# Reading side-chain replacements in a nanobody against ribosomal protein bS20

The target is small ribosomal subunit protein bS20 from Alphaproteobacteria.

Target sequence: MANIASAKKRIRSSNKRTAINKNRISAMRTYVKNVEEAISKGKKKEAVEALRLSESHMMVSASKGKANKKAMSRKVSRLNKRIKEIKN

Starting nanobody, numbered sequentially along the chain: QVQLQESGGGLVQAGGSLRLSCAASGRTSSIKSMGWYRQAPGKERELVATISRSGLAMYADSVRGRFTIARDNAKNTVYLQMNSLNPEDTAVYYCNALVWDSRRGQYELYWGQGTQVTVSS

The predicted pose of the binder on its target:
């Protein structure tokens, strides 16, 4: 009896965490997409500002998830390299 | 400390428009950006739009082309102009501010109380 109740509780807790992660992923995609749009338009100053602002929002949003911080850092680094390649 | 006060919500017919306002008070010089999130019944809070101190705006795909975020630096106020509203835009809209806390060396998010937007079909 106790094992079945414990399994149901863990399933519900896992589902809640999955929903929260989906919202964080959606916000991250929005930030990244806006930076990528500035890059594609060749607007270097805007892309730099967009990346800095996006990084700040993402860091606050992911403050409780260490794995998410690592993935975000890699994405920021890749975007920063692309920004440096923009011709003024 | 930063306090945020929202206004402008209400009931509107589909296809209509609303303009939300959010006035910031307190230590507003530390605000890096302000913006709007929304939460529909049974859903998680999602980003709608954000605008930096310099005026750089970012939008979620679901509102791009229909919503416009703007700021009035003199009044420390941001606005969300919402056009071509549809029932899927029905939600509580929350103003937020990203603020640098120099004493703690970290960013913090501040939230308003929320304002209801209801779009009838």
């Amino acid at each position: 009896m106790a094992n079945i109740a414990s399994a149901k509780k863990r399933i519900r807790s896992s589902n809640k965490r999955t929903a929260i992660n989906k919202n964080r992923i959606s916000a991250m995609r929005t930030y990244v997409k806006n930076v990528e749009e500035a890059i594609s338009k060749g607007k270097k100053k805007e892309a730099v500002e967009a990346l800095r602002l996006s990084e700040s929002h993402m860091m606050v949003s992911a403050s409780k998830g260490k794995a998410n911080k690592k993935a975000m850092s890699r994405k920021v680094s890749r975007l920063n390299k692309r920004i440096k390649e923009i011709k003024n | 400390q930063v306090q945020l006060q929202e206004s402008g919500g209400g009931l509107v017919q589909a296809g209509g428009s609303l303009r939300l306002s959010c006035a910031a008070s307190g230590r507003t010089s530390s605000i890096k950006s302000m913006g709007w999130y929304r939460q529909a019944p049974g859903k998680e809070r999602e980003l709608v739009a954000t605008i930096s101190r310099s005026g750089l705006a970012m939008y979620a795909d679901s509102v791009r082309g229909r919503f416009t975020i703007a700021r009035d630096n003199a009044k420390n106020t941001v606005y969300l102009q919402m056009n071509s509203l549809n029932p899927e835009d029905t939600a509580v809209y929350y103003c937020n501010a990203l603020v640098w806390d120099s004493r703690r060396g970290q960013y913090e998010l501040y939230w308003g109380q929320g304002t209801q937007v209801t779009v009838s079909s």

All structures and effects described here are computed rather than measured, and real binding may differ.

## Design 1: S52Y, S54D, L109T

Modeling suggests that, with S52Y, S54D and L109T, the binder loses much of its affinity. In the starting nanobody, CDR2 residues Ser52 and Ser54 hydrogen-bond to target Glu49, while Leu109 in CDR3 rests against target Val60. The variant cannot be placed reliably, so its contacts are unknown and no single replacement can be blamed. The starting nanobody remains the incumbent, the best design so far.

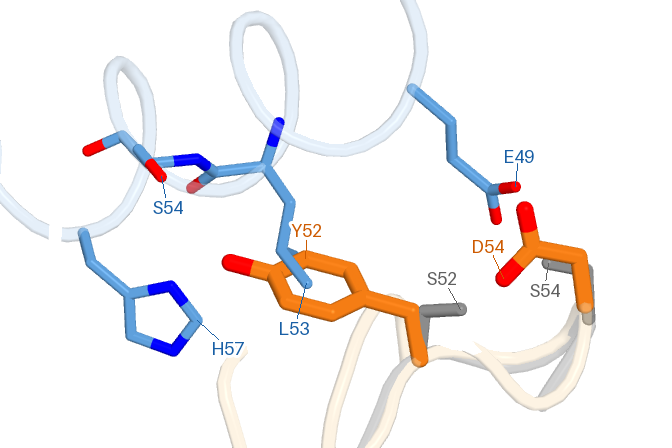
S52Y and S54D laid onto the earlier pose, with old side chains gray, new ones orange, and target Glu49, Leu53, Ser54 and His57 blue. Throughout, dashed lines are the polar contacts of just the one model drawn; some don't hold up in repeat predictions, and the text doesn't count them.

## Design 2: S52R

For the S52R variant, the predicted verdict is a severely impaired binder. Arginine might seem a natural partner for target Glu49, which accepts a hydrogen bond from the original serine, yet no dependable pose emerges. A complementary charge helps only if the side chain fits, and this one may be too long.

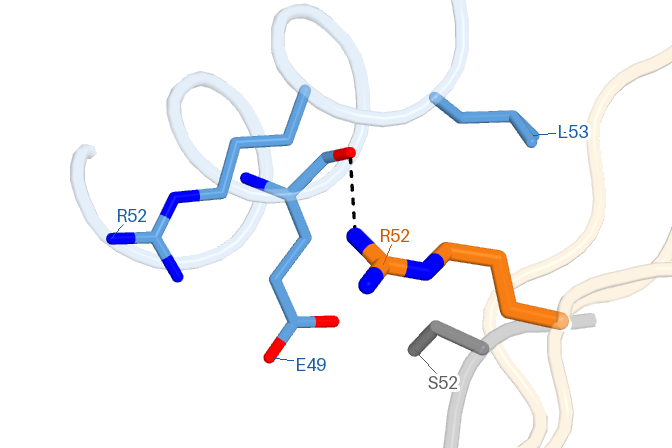
S52R beside target Glu49, Arg52 and Leu53.

## Design 3: T50D

Try T50D, and predicted binding rises. Thr50 in the binder's CDR2 only grazes target His57, whereas aspartate hydrogen-bonds to target Tyr31 and His57 and packs against the tyrosine. Binder Tyr37 gives up its own bond to Tyr31. The trade probably pays because a carboxylate is a good acceptor for both a tyrosine hydroxyl and a histidine NH. This design becomes the incumbent, carrying Asp50 forward.

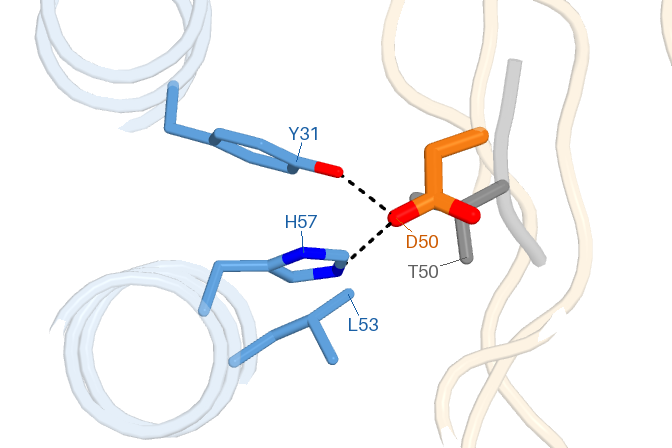
T50D with target Tyr31, Leu53 and His57.

## Design 4: S33Y, M58A, Y59H

Modeling suggests that S33Y, M58A and Y59H together cost a great deal of affinity. In the incumbent, Ser33 of CDR1 touches target Leu53. In CDR2, Met58 lies against target Tyr31, Asn34, Ala50 and Leu53, and the Tyr59 backbone bonds to Asn34. The variant has no trustworthy pose; crowding at 33 and lost methionine packing are both plausible causes.

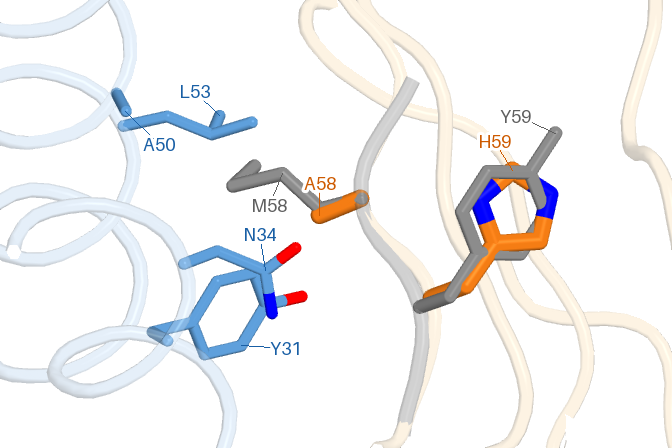
M58A and Y59H laid onto the earlier pose, near target Tyr31, Asn34, Ala50 and Leu53.

## Design 5: S52E, L56V, L98W

The computed verdict on S52E, L56V and L98W is a much weaker binder. Beforehand, binder Ser52 bonds to target Glu49, Leu56 in CDR2 covers target Glu46, Glu49 and Ala50, and Leu98 in CDR3 meets target Ser56 and His57. Afterward, the placement is uncertain. The new glutamate may repel Glu49, or the tryptophan may not fit.

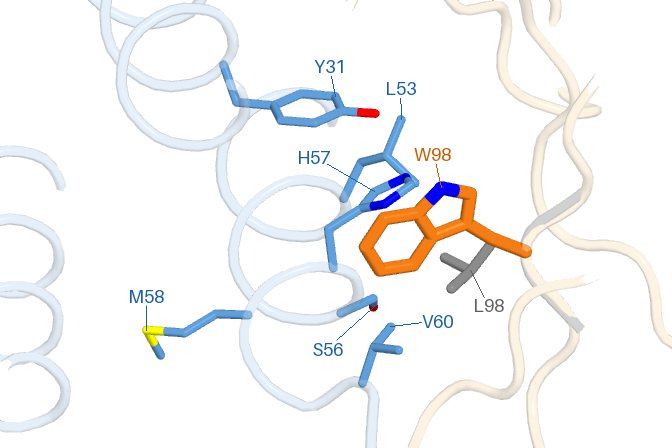
L98W laid onto the earlier pose, among target residues including Leu53, Ser56, His57 and Val60.

## Design 6: D50S, S54I, L56I

Try D50S, S54I and L56I, and modeled binding drops sharply. Binder Ser50 loses the aspartate's bonds to target Tyr31 and His57 and merely brushes Leu53. Binder Ile54 touches target Glu49 but has no hydroxyl to bond with it, and Ile56 no longer reaches target Ala50. Elsewhere, binder Leu47 leaves target Ala27 while Tyr107 gains target Val60. The lost hydrogen bonds probably outweigh the new packing.

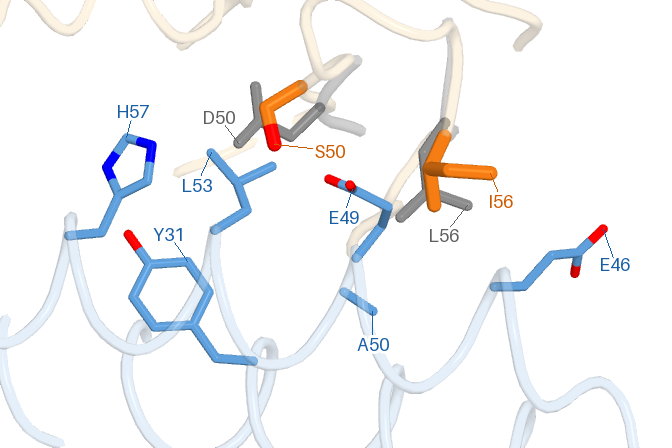
L56I and D50S with target Tyr31, Glu46, Glu49, Ala50, Leu53 and His57.

## Design 7: S33F, Y59G, L98Y

Modeling suggests a large loss of affinity upon S33F, Y59G and L98Y. The original residues contact target Leu53, Asn34, and Ser56 with His57, respectively; the variant finds no convincing pose. The new rings may crowd the target helix, and glycine may loosen the binder backbone that bonds to Asn34.

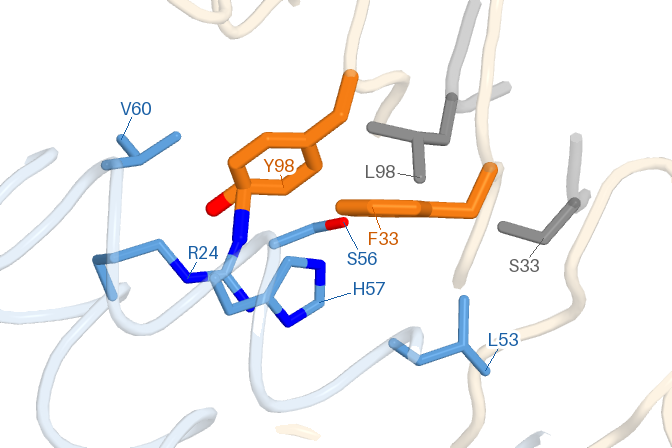
S33F and L98Y with target Arg24, Leu53, Ser56, His57 and Val60.

## Design 8: Y59D, L98M, L109N

For Y59D, L98M and L109N, the predicted verdict is an impaired binder. Asp59 keeps the backbone bond to target Asn34, and Met98 adds target Val60 to the leucine's contacts. However, Asn109 scarcely reaches Val60, and binder Ser33 loses target Leu53. A polar amide is a poor match for valine, which may explain part of the decline.

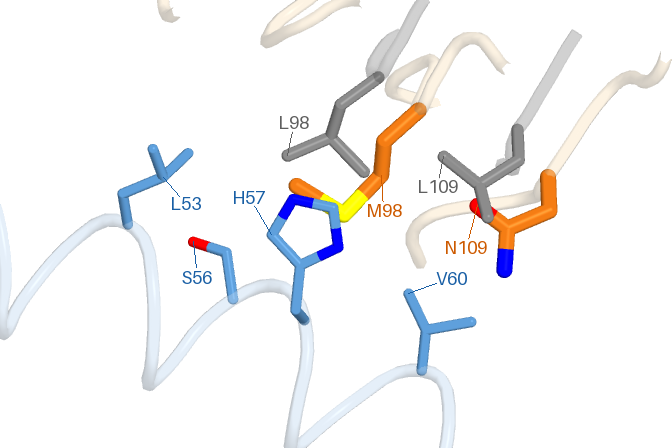
L98M and L109N with target Leu53, Ser56, His57 and Val60.

## Design 9: S33W

Try S33W alone, and predicted binding falls steeply. Binder Ser33 sits against target Leu53, but with tryptophan the complex cannot be modeled with confidence. This isolated replacement supports the suspicion from designs 4 and 7 that an aromatic ring is too bulky here.

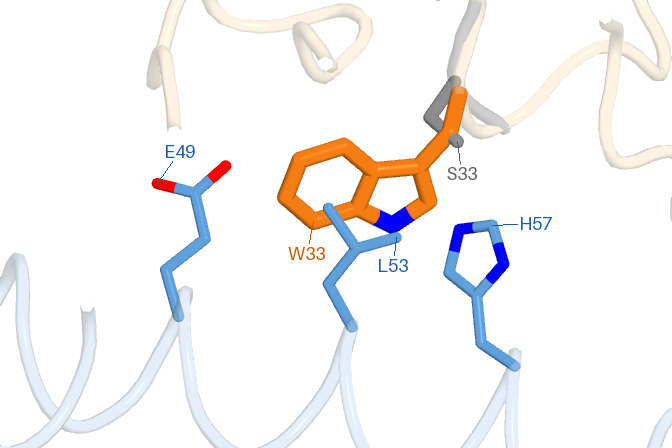
S33W laid onto the earlier pose, near target Glu49, Leu53 and His57.

## Design 10: D50T, R53K, L56V

Modeling suggests that, with D50T, R53K and L56V, the binder loses affinity. Thr50 still touches target Tyr31 but bonds to neither it nor His57. The shorter Val56 keeps target Glu49 while losing Glu46 and Ala50, and binder Tyr107 picks up target Val60. Neither arginine nor lysine at CDR2 position 53 makes a lasting contact, so positions 50 and 56 are the likelier causes.

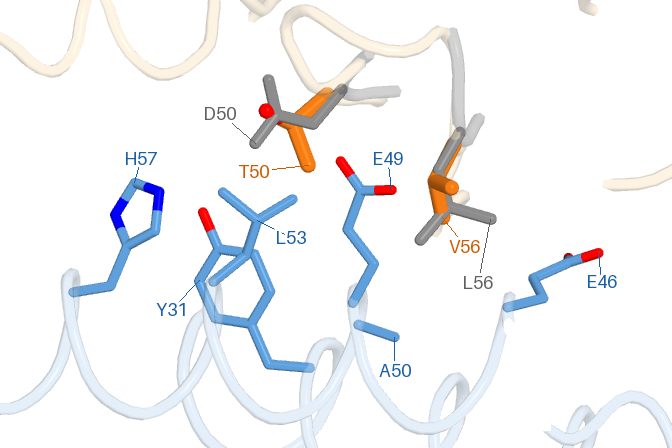
L56V and D50T with target Tyr31, Glu46, Glu49, Ala50, Leu53 and His57.

## Design 11: Y59F

The computed verdict on Y59F is a roughly equivalent binder. Position 59 bonds to target Asn34 through its backbone both before and after, which presumably makes the tyrosine hydroxyl dispensable. Without a clear gain, the incumbent keeps Tyr59.

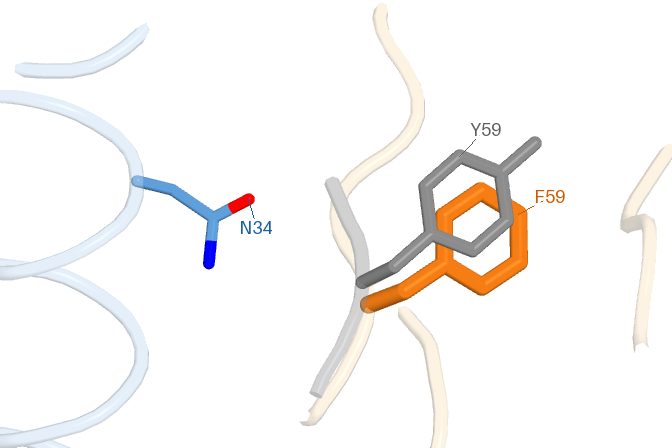
Y59F beside target Asn34.

## Design 12: L98D

Try L98D, and modeled binding plunges. Binder Leu98 nestles against target Ser56 and His57, whereas the aspartate variant has no reliable pose. Although aspartate helps near His57 from position 50, here it probably removes nonpolar packing and buries a charge without a well-placed partner.

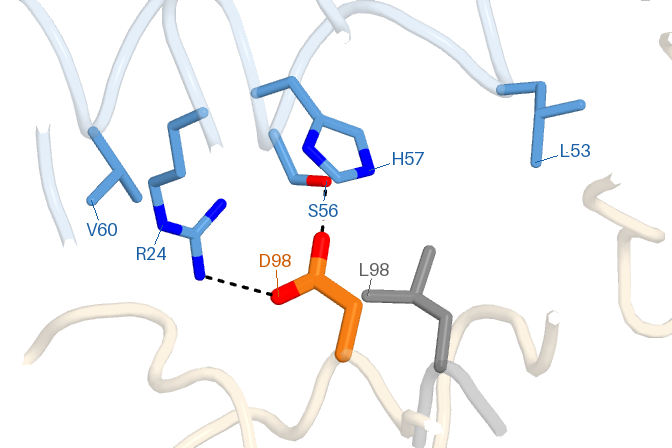
L98D with target Arg24, Leu53, Ser56, His57 and Val60.

## Design 13: L109F

Modeling suggests that L109F lowers affinity. Binder Leu109 leans on target Val60; phenylalanine keeps that contact and adds target His57. The contacts do not explain the loss, a reminder that touching more of the target need not mean fitting it better.

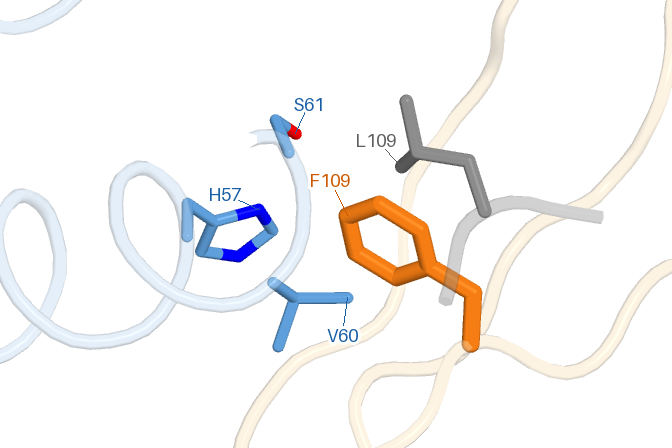
L109F with target His57, Val60 and Ser61.

## Design 14: Y107E

For Y107E, the predicted verdict is a binder about as good as the incumbent. At this CDR3 position, glutamate packs against and hydrogen-bonds to target Ser56, as tyrosine does, although binder Leu98 loses touch with that serine. Quite different side chains can apparently fill this role. The replacement is not kept.

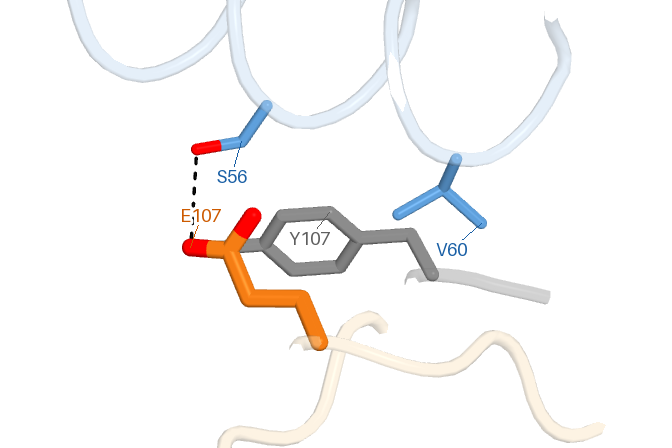
Y107E with target Ser56 and Val60.

## Design 15: D50M, L56Y, L98V

Try D50M, L56Y and L98V, and computed binding drops. Met50 lies against target Tyr31, Leu53 and His57 without the aspartate's hydrogen bonds. Tyr56 adds target Leu53, while Val98 loses target Ser56. Elsewhere in the binder, Tyr107 gains target Val60, Ser33 leaves Leu53, and Ser52 loses its bond to target Glu49. Added packing again seems a poor substitute for polar pairing.

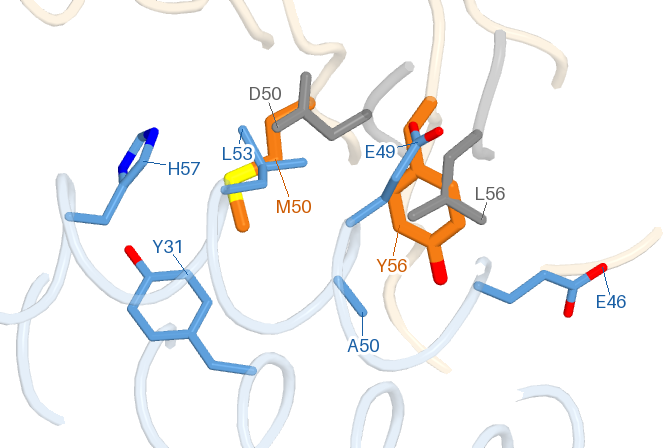
L56Y and D50M with target Tyr31, Glu46, Glu49, Ala50, Leu53 and His57.

## Design 16: S52Y

Modeling suggests that S52Y alone greatly reduces affinity. In place of the serine's bond to target Glu49, tyrosine bonds to the backbone of target Glu49 and Leu53 and packs against both. Binder Ser33 loses its contact with Leu53. Taken with S52R, this suggests that the site needs a small side chain.

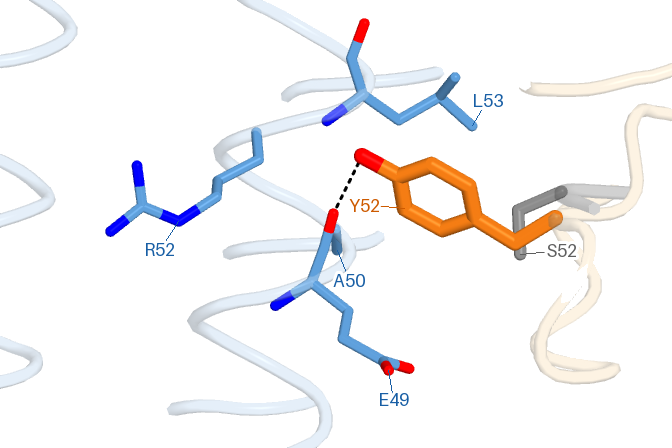
S52Y with target Glu49, Ala50, Arg52 and Leu53.

## Design 17: S33L, Y59W, R104P

The predicted verdict on S33L, Y59W and R104P is an improved binder. Leu33 keeps the serine's contact with target Leu53, Trp59 retains the backbone bond to target Asn34, and Pro104 in CDR3 just brushes target Arg10, where the old arginine had no consistent partner.

The pose also shifts. Binder Tyr37 now packs against target Ile25 and His57 and hydrogen-bonds to the histidine, while binder Asp50 loses its His57 bond and Met58 leaves Leu53. Leucine may offer Leu53 a nonpolar surface without a ring's bulk, but no replacement can be credited alone. All three pass into the new incumbent.

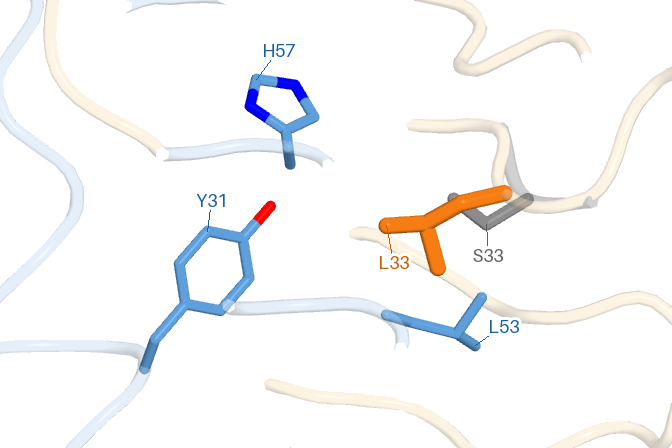
S33L with the old binder laid onto the new pose, near target Tyr31, Leu53 and His57.

## Design 18: K32H, L98F, L109N

Try K32H, L98F and L109N, and predicted binding falls far below the incumbent's. Lys32 in CDR1 only skims target Leu53, but Leu98 and Leu109 together cover target Ser56, His57, Val60 and Ser61. The variant yields no credible pose, plausibly because both leucines are gone.

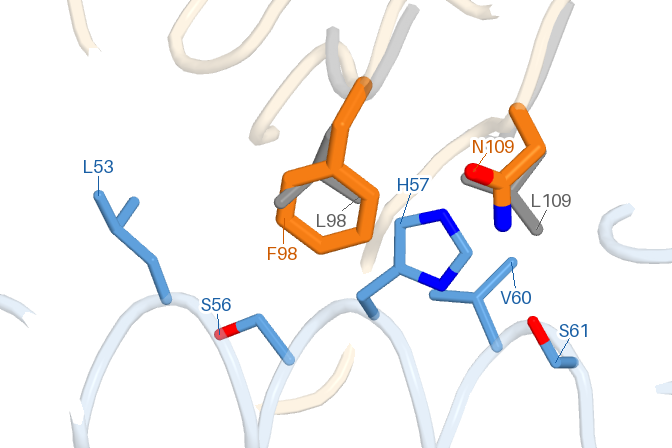
L98F and L109N laid onto the earlier pose, near target Leu53, Ser56, His57, Val60 and Ser61.

## Design 19: S52D, W59Y, Y107D

Modeling suggests that, upon S52D, W59Y and Y107D, the binder loses much of its affinity. These positions abandon target Glu49, Asn34 and Ser56 as the nanobody adopts a different pose. Asp52 now bonds to target Asn21, touches Asn23 and forms a salt bridge with Arg24; Tyr59 grazes target Val60; and Asp107 bonds to target Ser26. Repulsion between Asp52 and Glu49 may disfavor the earlier arrangement.

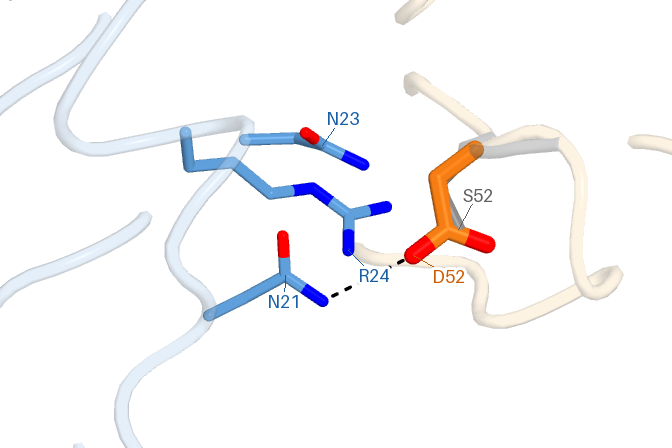
S52D with the old binder laid onto the new pose, near target Asn21, Asn23 and Arg24.

## What this target wants from a binder

Design 17 is the best overall, carrying S33L, T50D, Y59W and R104P. It is predicted to bind far better than the starting nanobody, with moderate confidence in its interface.

Final sequence: QVQLQESGGGLVQAGGSLRLSCAASGRTSSIKLMGWYRQAPGKERELVADISRSGLAMWADSVRGRFTIARDNAKNTVYLQMNSLNPEDTAVYYCNALVWDSRPGQYELYWGQGTQVTVSS

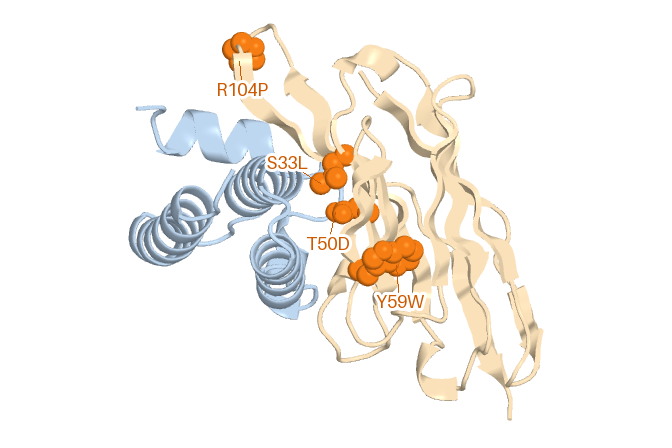
The final complex, with the target pale blue, the binder pale orange and the side chains that differ from the start as orange spheres.

The predictions favor short polar side chains at key CDR2 positions: aspartate at 50 to bond with target Tyr31, and serine at 52 to bond with target Glu49. Binder Ser54 shares that glutamate, though it is never replaced alone.

Around these, they favor aliphatic packing: binder Leu33 on target Leu53, Leu56 on target Glu46, Glu49 and Ala50, Met58 on target Tyr31, Asn34 and Ala50, and Leu98 and Leu109 along the target helix from Ser56 to Ser61. The evidence for Leu33, Leu56 and Met58 comes only from combined replacements.

The framework also carries part of the modeled interface, although its contacts go untested. Binder Tyr37 bonds to target His57, the Arg45 and Leu47 backbones pair with the target loop at Arg24 and Ser26, and Asp61 and Arg64 form salt bridges with target Lys33 and Glu37.

There is latitude at binder position 59, which accepts different aromatic residues, and at 107, which accepts glutamate. The predictions argue against aromatic rings at 33, bulk or negative charge at 52, giving up the aspartate at 50, aspartate at 98 and phenylalanine at 109. Less directly, they also disfavor rings at 98 and polar side chains at 109.